The surface this nanobody covers is made of a helix, the loops around it and a few strand residues, with acidic side chains set among leucines and tyrosines. It belongs to a SnoaL-like domain-containing protein from Pseudomonadota.

Here is the target: MTANFTGPLEDRVAIREVIETYADAVNRFDEELWASLWVEDSHWDLSHYPELGIVNGKRAIVDLWRSAMPAYPQLSFMVTIGAIRVDGDAAEARAYISEVYAEPGTERDKRARACYNDRLVRRDGRWFLQSRVFNIIHQT

And here is the starting nanobody: QLQLVESGGGLVQAGGSMRLSCAASGTFNIIVMGWHRQAPGKQRELVAKILVRTEKYDDSVKGRFTISRDNTKNTVYLQMNSLKVEDTAVYYCAALVGAKGEDLYWGQGTQVTVSS

Here is the predicted structure of the unmutated complex.
């Protein structure tokens, strides 16, 4: 049986803060902060949506995010971390997200619940997202 | 709802060129635009797409087809050169609104026929 949280405490706290900073950047529509969490050779795997696929490289990832975010007015992005497992300068994490945003032209909210399976890398004493794999649980 | 209007299809000789256009109407934040095609008796397949600034092509059209996008007109173009008989198909414009992929819209299609 593998524990959900393994590896040095300092690394696990730093990784938790990367994932929580991601959510804060989304909630505040802060592109610069959001972009800072990714390494240059990173991957955002949105293959659940075949038309998006895997987005490779920080520039392309940030371009997609900037282009897409105006479609989500008043977005609420909540995260609960399920696992962080550190192995040297590499780590994996599992994060559950809940998104709620206004449906344009109505009083209704749109909702999505999903899970990210992450790989992180430590470079120059800091932890970064190397890949996030998106899996939908439910959406309306 | 987003509306997609294709134009530019028709009959062309093998070796010739043709340009397809697809204009999106409405005020939407479109992040992916692209072209798919469906030949008689086959499934619809990706031809080319443009994800913000990144172009992707099916291997069968690389070097012959070029996708481009005019964001001021919300219009995507497919320049098809060195056309072959096997390029004959109905070509469908597709557009994705939002990063979640749930709002994929299709045009009605335009016939491209390549004669030998």
């Amino acid at each position: 049986m593998t524990a959900n949280f393994t590896g040095p405490l300092e690394d696990r706290v730093a990784i938790r803060e990367v994932i929580e900073t991601y959510a804060d950047a989304v909630n505040r529509f802060d592109e610069e902060l959001w972009a800072s969490l990714w390494v240059e050779d990173s991957h955002w795997d949105l293959s659940h949506y075949p038309e998006l696929g895997i987005v490779n490289g920080k520039r392309a990832i940030v371009d997609l995010w900037r282009s897409a975010m105006p479609a989500y007015p008043q977005l609420s992005f909540m995260v609960t971390i399920g696992a962080i497992r550190v192995d040297g300068d590499a780590a994996e994490a599992r994060a559950y997200i809940s998104e709620v945003y206004a449906e344009p032209g109505t009083e209704r909210d749109k909702r999505a619940r999903a899970c990210y399976n992450d790989r992180l890398v430590r470079r120059d004493g800091r932890w970064f997202l190397q890949s996030r794999v998106f899996n939908i649980i439910h959406q309306t | 709802q987003l509306q997609l209007v294709e134009s530019g299809g028709g009959l062309v000789q093998a070796g010739g060129s043709m340009r397809l256009s697809c204009a999106a109407s409405g005020t939407f934040n479109i992040i992916v635009m692209g072209w798919h095609r469906q030949a008689p008796g086959k499934q619809r397949e990706l031809v080319a797409k443009i994800l913000v600034r990144t172009e992707k092509y099916d291997d069968s059209v690389k070097g012959r087809f070029t996708i481009s996008r005019d964001n001021t007109k919300n219009t995507v173009y497919l320049q098809m050169n060195s056309l072959k008989v096997e390029d004959t198909a109905v070509y469908y414009c597709a557009a994705l609104v939002g990063a979640k992929g749930e709002d994929l819209y299709w045009g009605q299609g335009t016939q491209v026929t390549v004669s030998s």

Every structure and effect we discuss is computed, and none rests on a binding measurement. Residues are numbered sequentially along each chain, without an antibody numbering scheme.

At the outset, the binder's CDR1 lies against target S67, A68 and P70, while CDR2 meets the helix around D63 and L64. CDR3 reaches target Y49, E51, L52 and Y72, and its K100 forms a salt bridge with target E99. Each round alters the working design, meaning the best nanobody so far, and is judged against it.

We begin with V32L/E102N. In CDR1, V32 only grazes target E51 and L52, and in CDR3, E102 is just within reach of target Y49 and Q139. The pair ranks higher and becomes the working design. N102 now rests against target Y49 and binder A99 meets target A71, although binder K100 loses its packing against Y49 and Y72. L32 still makes little contact. Removing a negative charge near an acidic surface may help, but we cannot credit either swap alone.

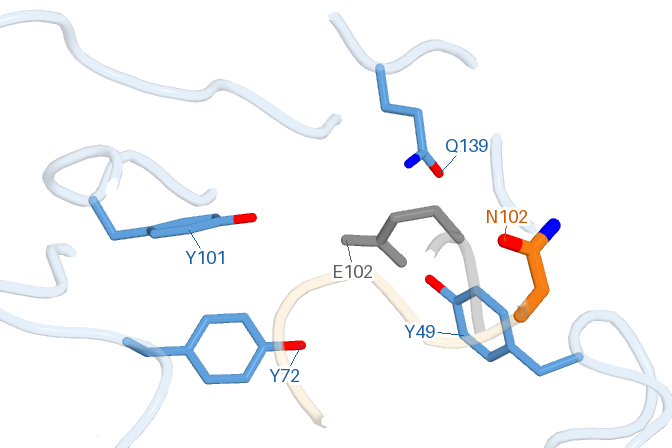
E102N is shown with target Y49, Y72, Y101 and Q139, with the old side chain in gray, the new one in orange and target residues in blue. In every panel, a dashed line is a polar contact in that particular model; the text counts only contacts that most of the models share.

Round two is N29D, at a CDR1 asparagine that lies against target P70 and A71. Predicted affinity falls sharply, so N29 stays. The variant has no reliable pose to inspect. Since aspartate is nearly the same shape, the likely cost is its charge or the loss of the amide's hydrogen-bond donor.

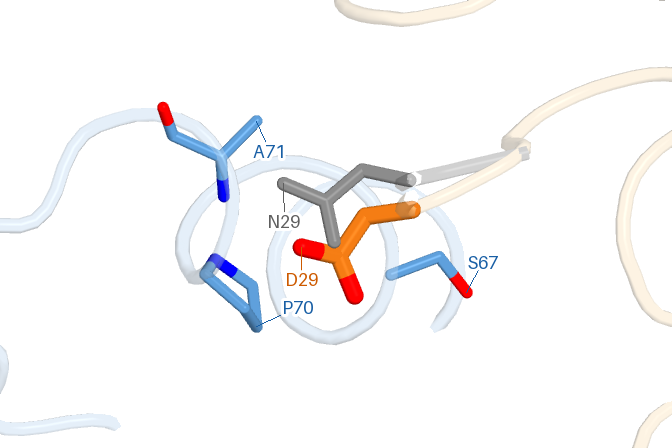
N29D appears beside target S67, P70 and A71.

Next, N102L replaces the asparagine resting on target Y49. This is expected to hurt badly, and we keep N102. The nanobody cannot be placed with confidence. Leucine might seem a natural partner for an aromatic ring, but this position may need a polar side chain that is comfortable in water.

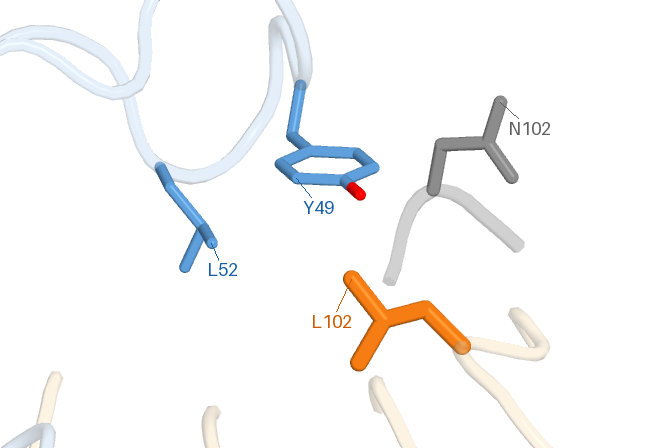
N102L is laid onto the earlier design's pose, near target Y49 and L52.

In round four, L104I changes the CDR3 leucine that leans on target E51. It ranks lower and is set aside. Isoleucine still reaches E51, and binder K100 gains target Y101, but binder A99 and N102 lose their contacts with A71 and Y49. Branching closer to the backbone may nudge the loop out of position.

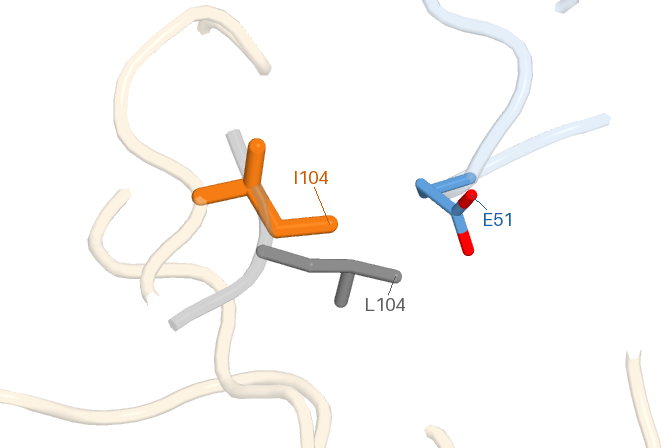
L104I is drawn with target E51.

Now to CDR2 and V52R, where the valine sits against D63 on the target helix. The variant ranks far lower, and valine remains. You might picture a salt bridge to D63, but no dependable pose emerges. Arginine may be too large here, and target R59 and R66 could also repel it.

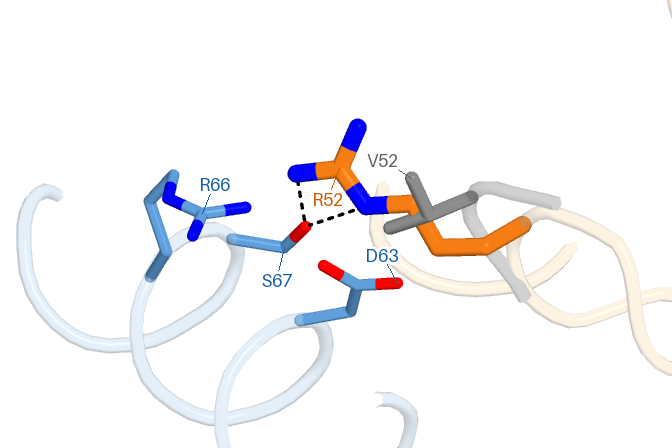
V52R is seen with target D63, R66 and S67.

Round six combines N29S/L96I. Binder N29 touches target P70 and A71, and L96, in CDR3, touches target L52. Predicted affinity is about level, so the working design stands. Serine keeps both contacts and adds a hydrogen bond to the A71 backbone, while isoleucine meets target E51 instead of L52. Elsewhere, binder K49 gains a salt bridge to E51, and binder R53 loses its packing against target R59. Both swaps may be tolerated, or their effects may cancel.

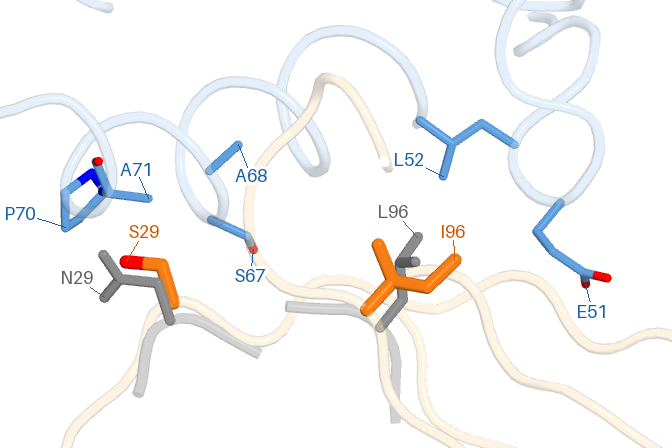
N29S/L96I is shown among target E51, L52, S67, A68, P70 and A71.

With L104N we return to the leucine beside target E51. Predicted affinity drops steeply, and the swap is discarded. There is no trustworthy pose. Together with the isoleucine result, this suggests that both leucine's shape and its nonpolar character matter, perhaps for covering the carbon stem of the glutamate.

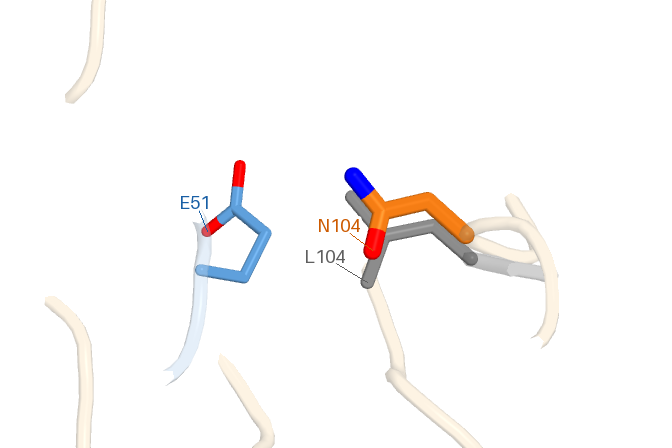
L104N appears next to target E51.

Round eight is G98D, at a CDR3 glycine that just brushes target A71 and Y72. This swap is expected to help, and it joins the working design. Aspartate hydrogen-bonds to Y72 and contacts target P104. The backbones of binder A99 and K100 also gain hydrogen bonds to Y72, and K100 settles against that tyrosine. This network plausibly outweighs the packing that binder L96 and A99 lose with target L52 and A71.

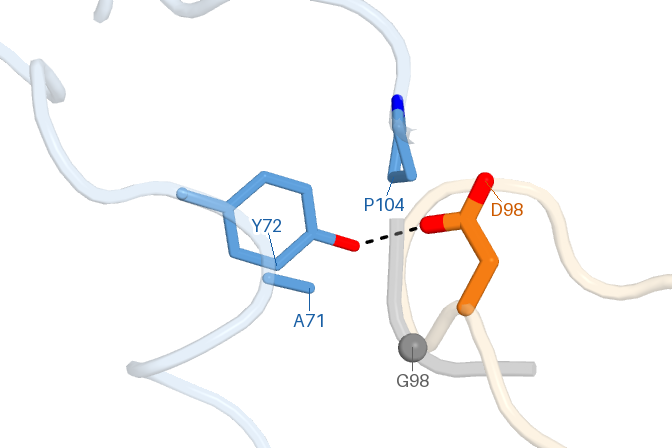
G98D is drawn with target A71, Y72 and P104.

Then comes V52Y, again at the valine against target D63. It ranks much lower, and we retain V52. Tyrosine touches D63 too, so the contacts do not explain the drop. With arginine also faring poorly, limited room is a reasonable guess.

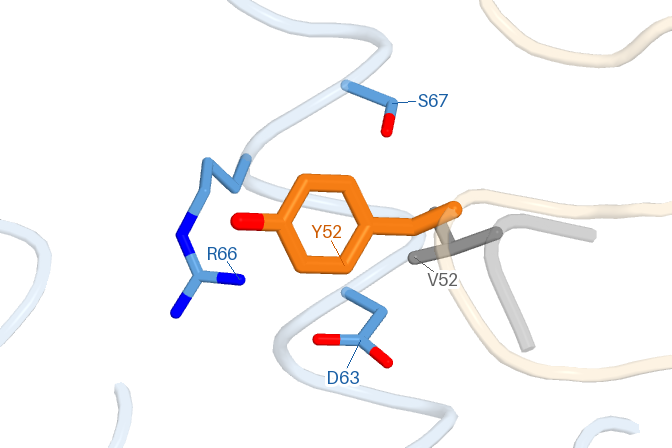
V52Y is shown beside target D63, R66 and S67.

In round ten, A99I alters the CDR3 alanine whose backbone hydrogen-bonds to target Y72. The ranking hardly moves, and alanine stays. Isoleucine preserves that bond and reaches target L52, L64, A68 and Y72, with further contacts appearing in CDR1 and CDR2. Perhaps the cost of fitting the larger group offsets the extra nonpolar contact.

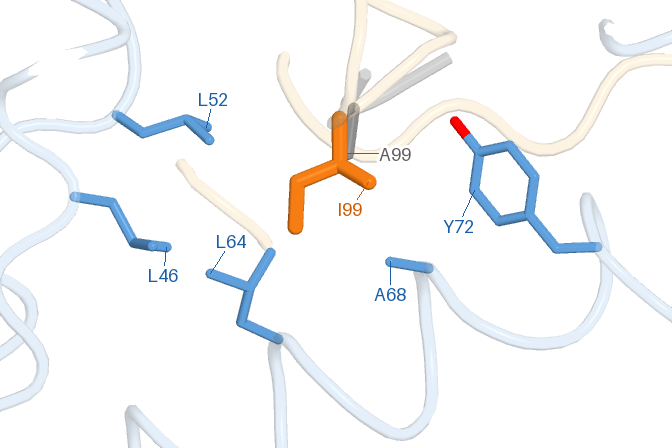
A99I appears among target L46, L52, L64, A68 and Y72.

N102M revisits the asparagine at target Y49. Predicted affinity falls a long way, leaving the working design unchanged. Methionine still meets Y49, but the pose shifts. Despite some new packing, binder D98 leaves target P104, and the backbones of binder A99 and K100 lose their bonds to Y72. As with leucine, a larger, greasier residue seems to unsettle this loop.

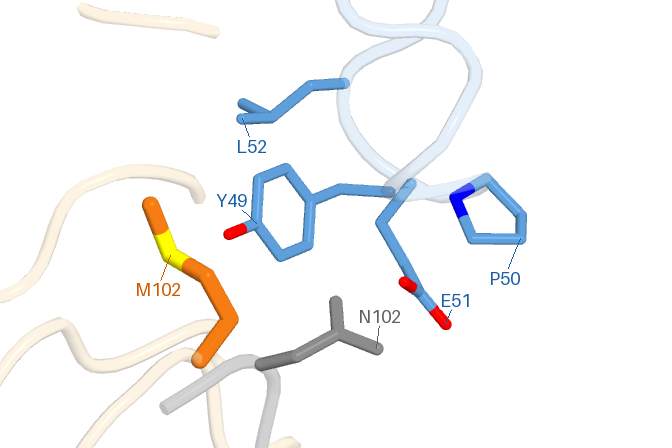
N102M is seen with target Y49, P50, E51 and L52.

Round twelve is E55P, at a CDR2 glutamate with no consistent target contact. Predicted affinity rises, and we carry the swap forward. Proline makes no lasting contact either. Binder L32 gains target E51, while binder R53 and N102 lose their packing against R59 and Y49. These changes offer no clear explanation. Proline may stiffen the loop, or shedding a negative charge may help.

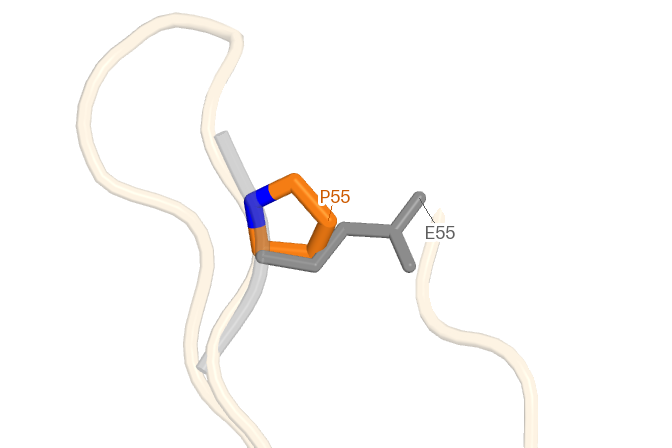
E55P is shown with no target residue close enough to draw.

Nearby, R53Y replaces an arginine that forms a salt bridge with target D63 but sits close to the positive target residues R59 and R66. The variant ranks about the same, so R53 remains. Tyrosine lies against D63, and binder L51 and V52 pick up target L52 and L64. Losing an attraction along with a repulsion may be an even trade.

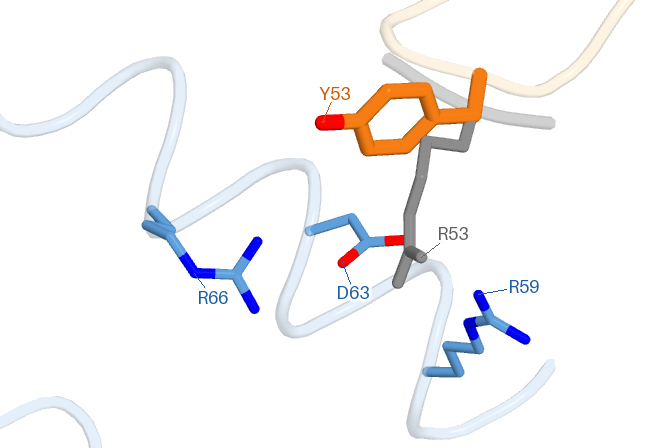
R53Y is drawn with target R59, D63 and R66.

In round fourteen, L96A trims a leucine that now only skims target E51 and L52. It is expected to hurt, and we keep the leucine. Alanine has no stable contact with the target, though binder V52 gains L64. Even a lightly touching leucine may shield the interface or support CDR3.

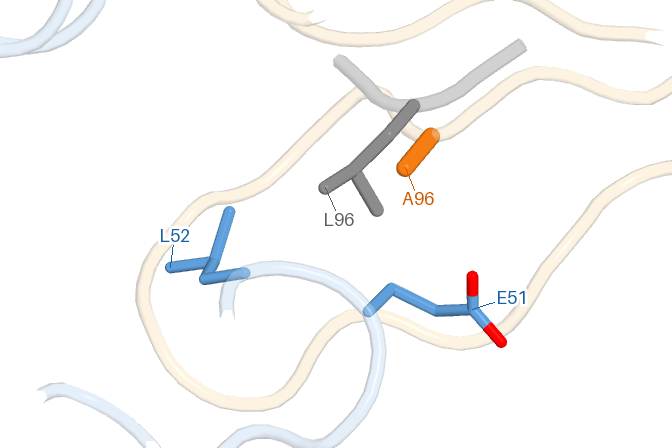
L96A appears with target E51 and L52.

Round fifteen pairs I31Q/L96Y. In CDR1, I31 rests on target S67 and A68, while binder L96 grazes E51 and L52. The pair ranks far lower and is not kept. Glutamine holds the old contacts, adds target L64 and hydrogen-bonds to S67, and tyrosine meets E51. However, binder A99 loses its backbone bond to Y72. Burying a polar group or crowding CDR3 could be responsible, and we cannot separate the two.

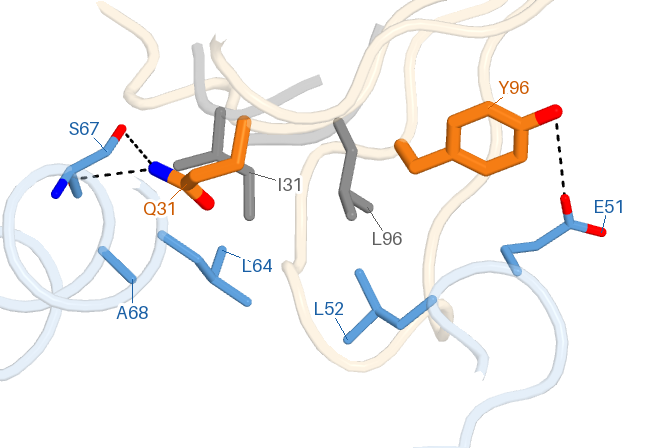
I31Q/L96Y is shown with target E51, L52, L64, S67 and A68.

The best design of the series therefore carries V32L/E55P/G98D/E102N. It ranks far higher than the start, and its interface is predicted with confidence.

Here is its sequence: QLQLVESGGGLVQAGGSMRLSCAASGTFNIILMGWHRQAPGKQRELVAKILVRTPKYDDSVKGRFTISRDNTKNTVYLQMNSLKVEDTAVYYCAALVDAKGNDLYWGQGTQVTVSS

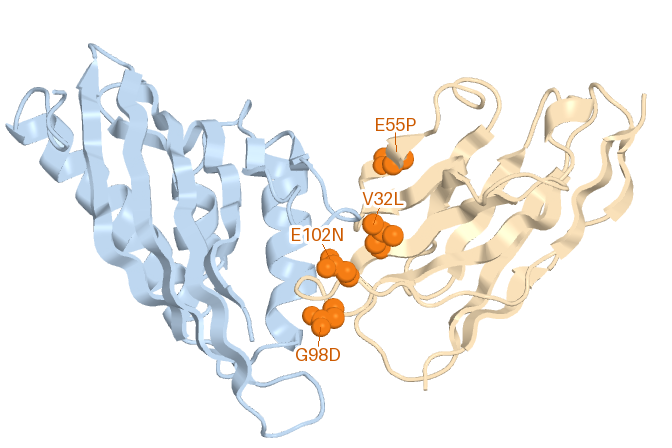
The whole final complex has the target in pale blue and the binder in pale orange, with side chains that differ from the start as orange spheres.

So what does this target want? The predictions favor a CDR3 gathered around target Y72, with hydrogen bonds from binder D98 and the backbones of A99 and K100, and a salt bridge from K100 to target E99. Target E51 pairs with binder K49 and is flanked by binder L32 and L104. Along the helix, binder I31, L51 and V52 provide nonpolar contact, N29 bonds to the backbone of target S67, and R53 pairs with target D63, although tyrosine serves about as well at 53.

In the binder, the predictions also favor compact valine at 52, proline at 55, leucine at 96 and 104, and polar asparagine at 102. They argue against a negative charge at 29, bulk at 52, greasy side chains at 102, isoleucine or asparagine at 104, alanine at 96, and glutamine at 31 combined with tyrosine at 96. Extra contacts alone do not ensure higher predicted affinity, particularly when the backbone bonds to target Y72 are lost along the way.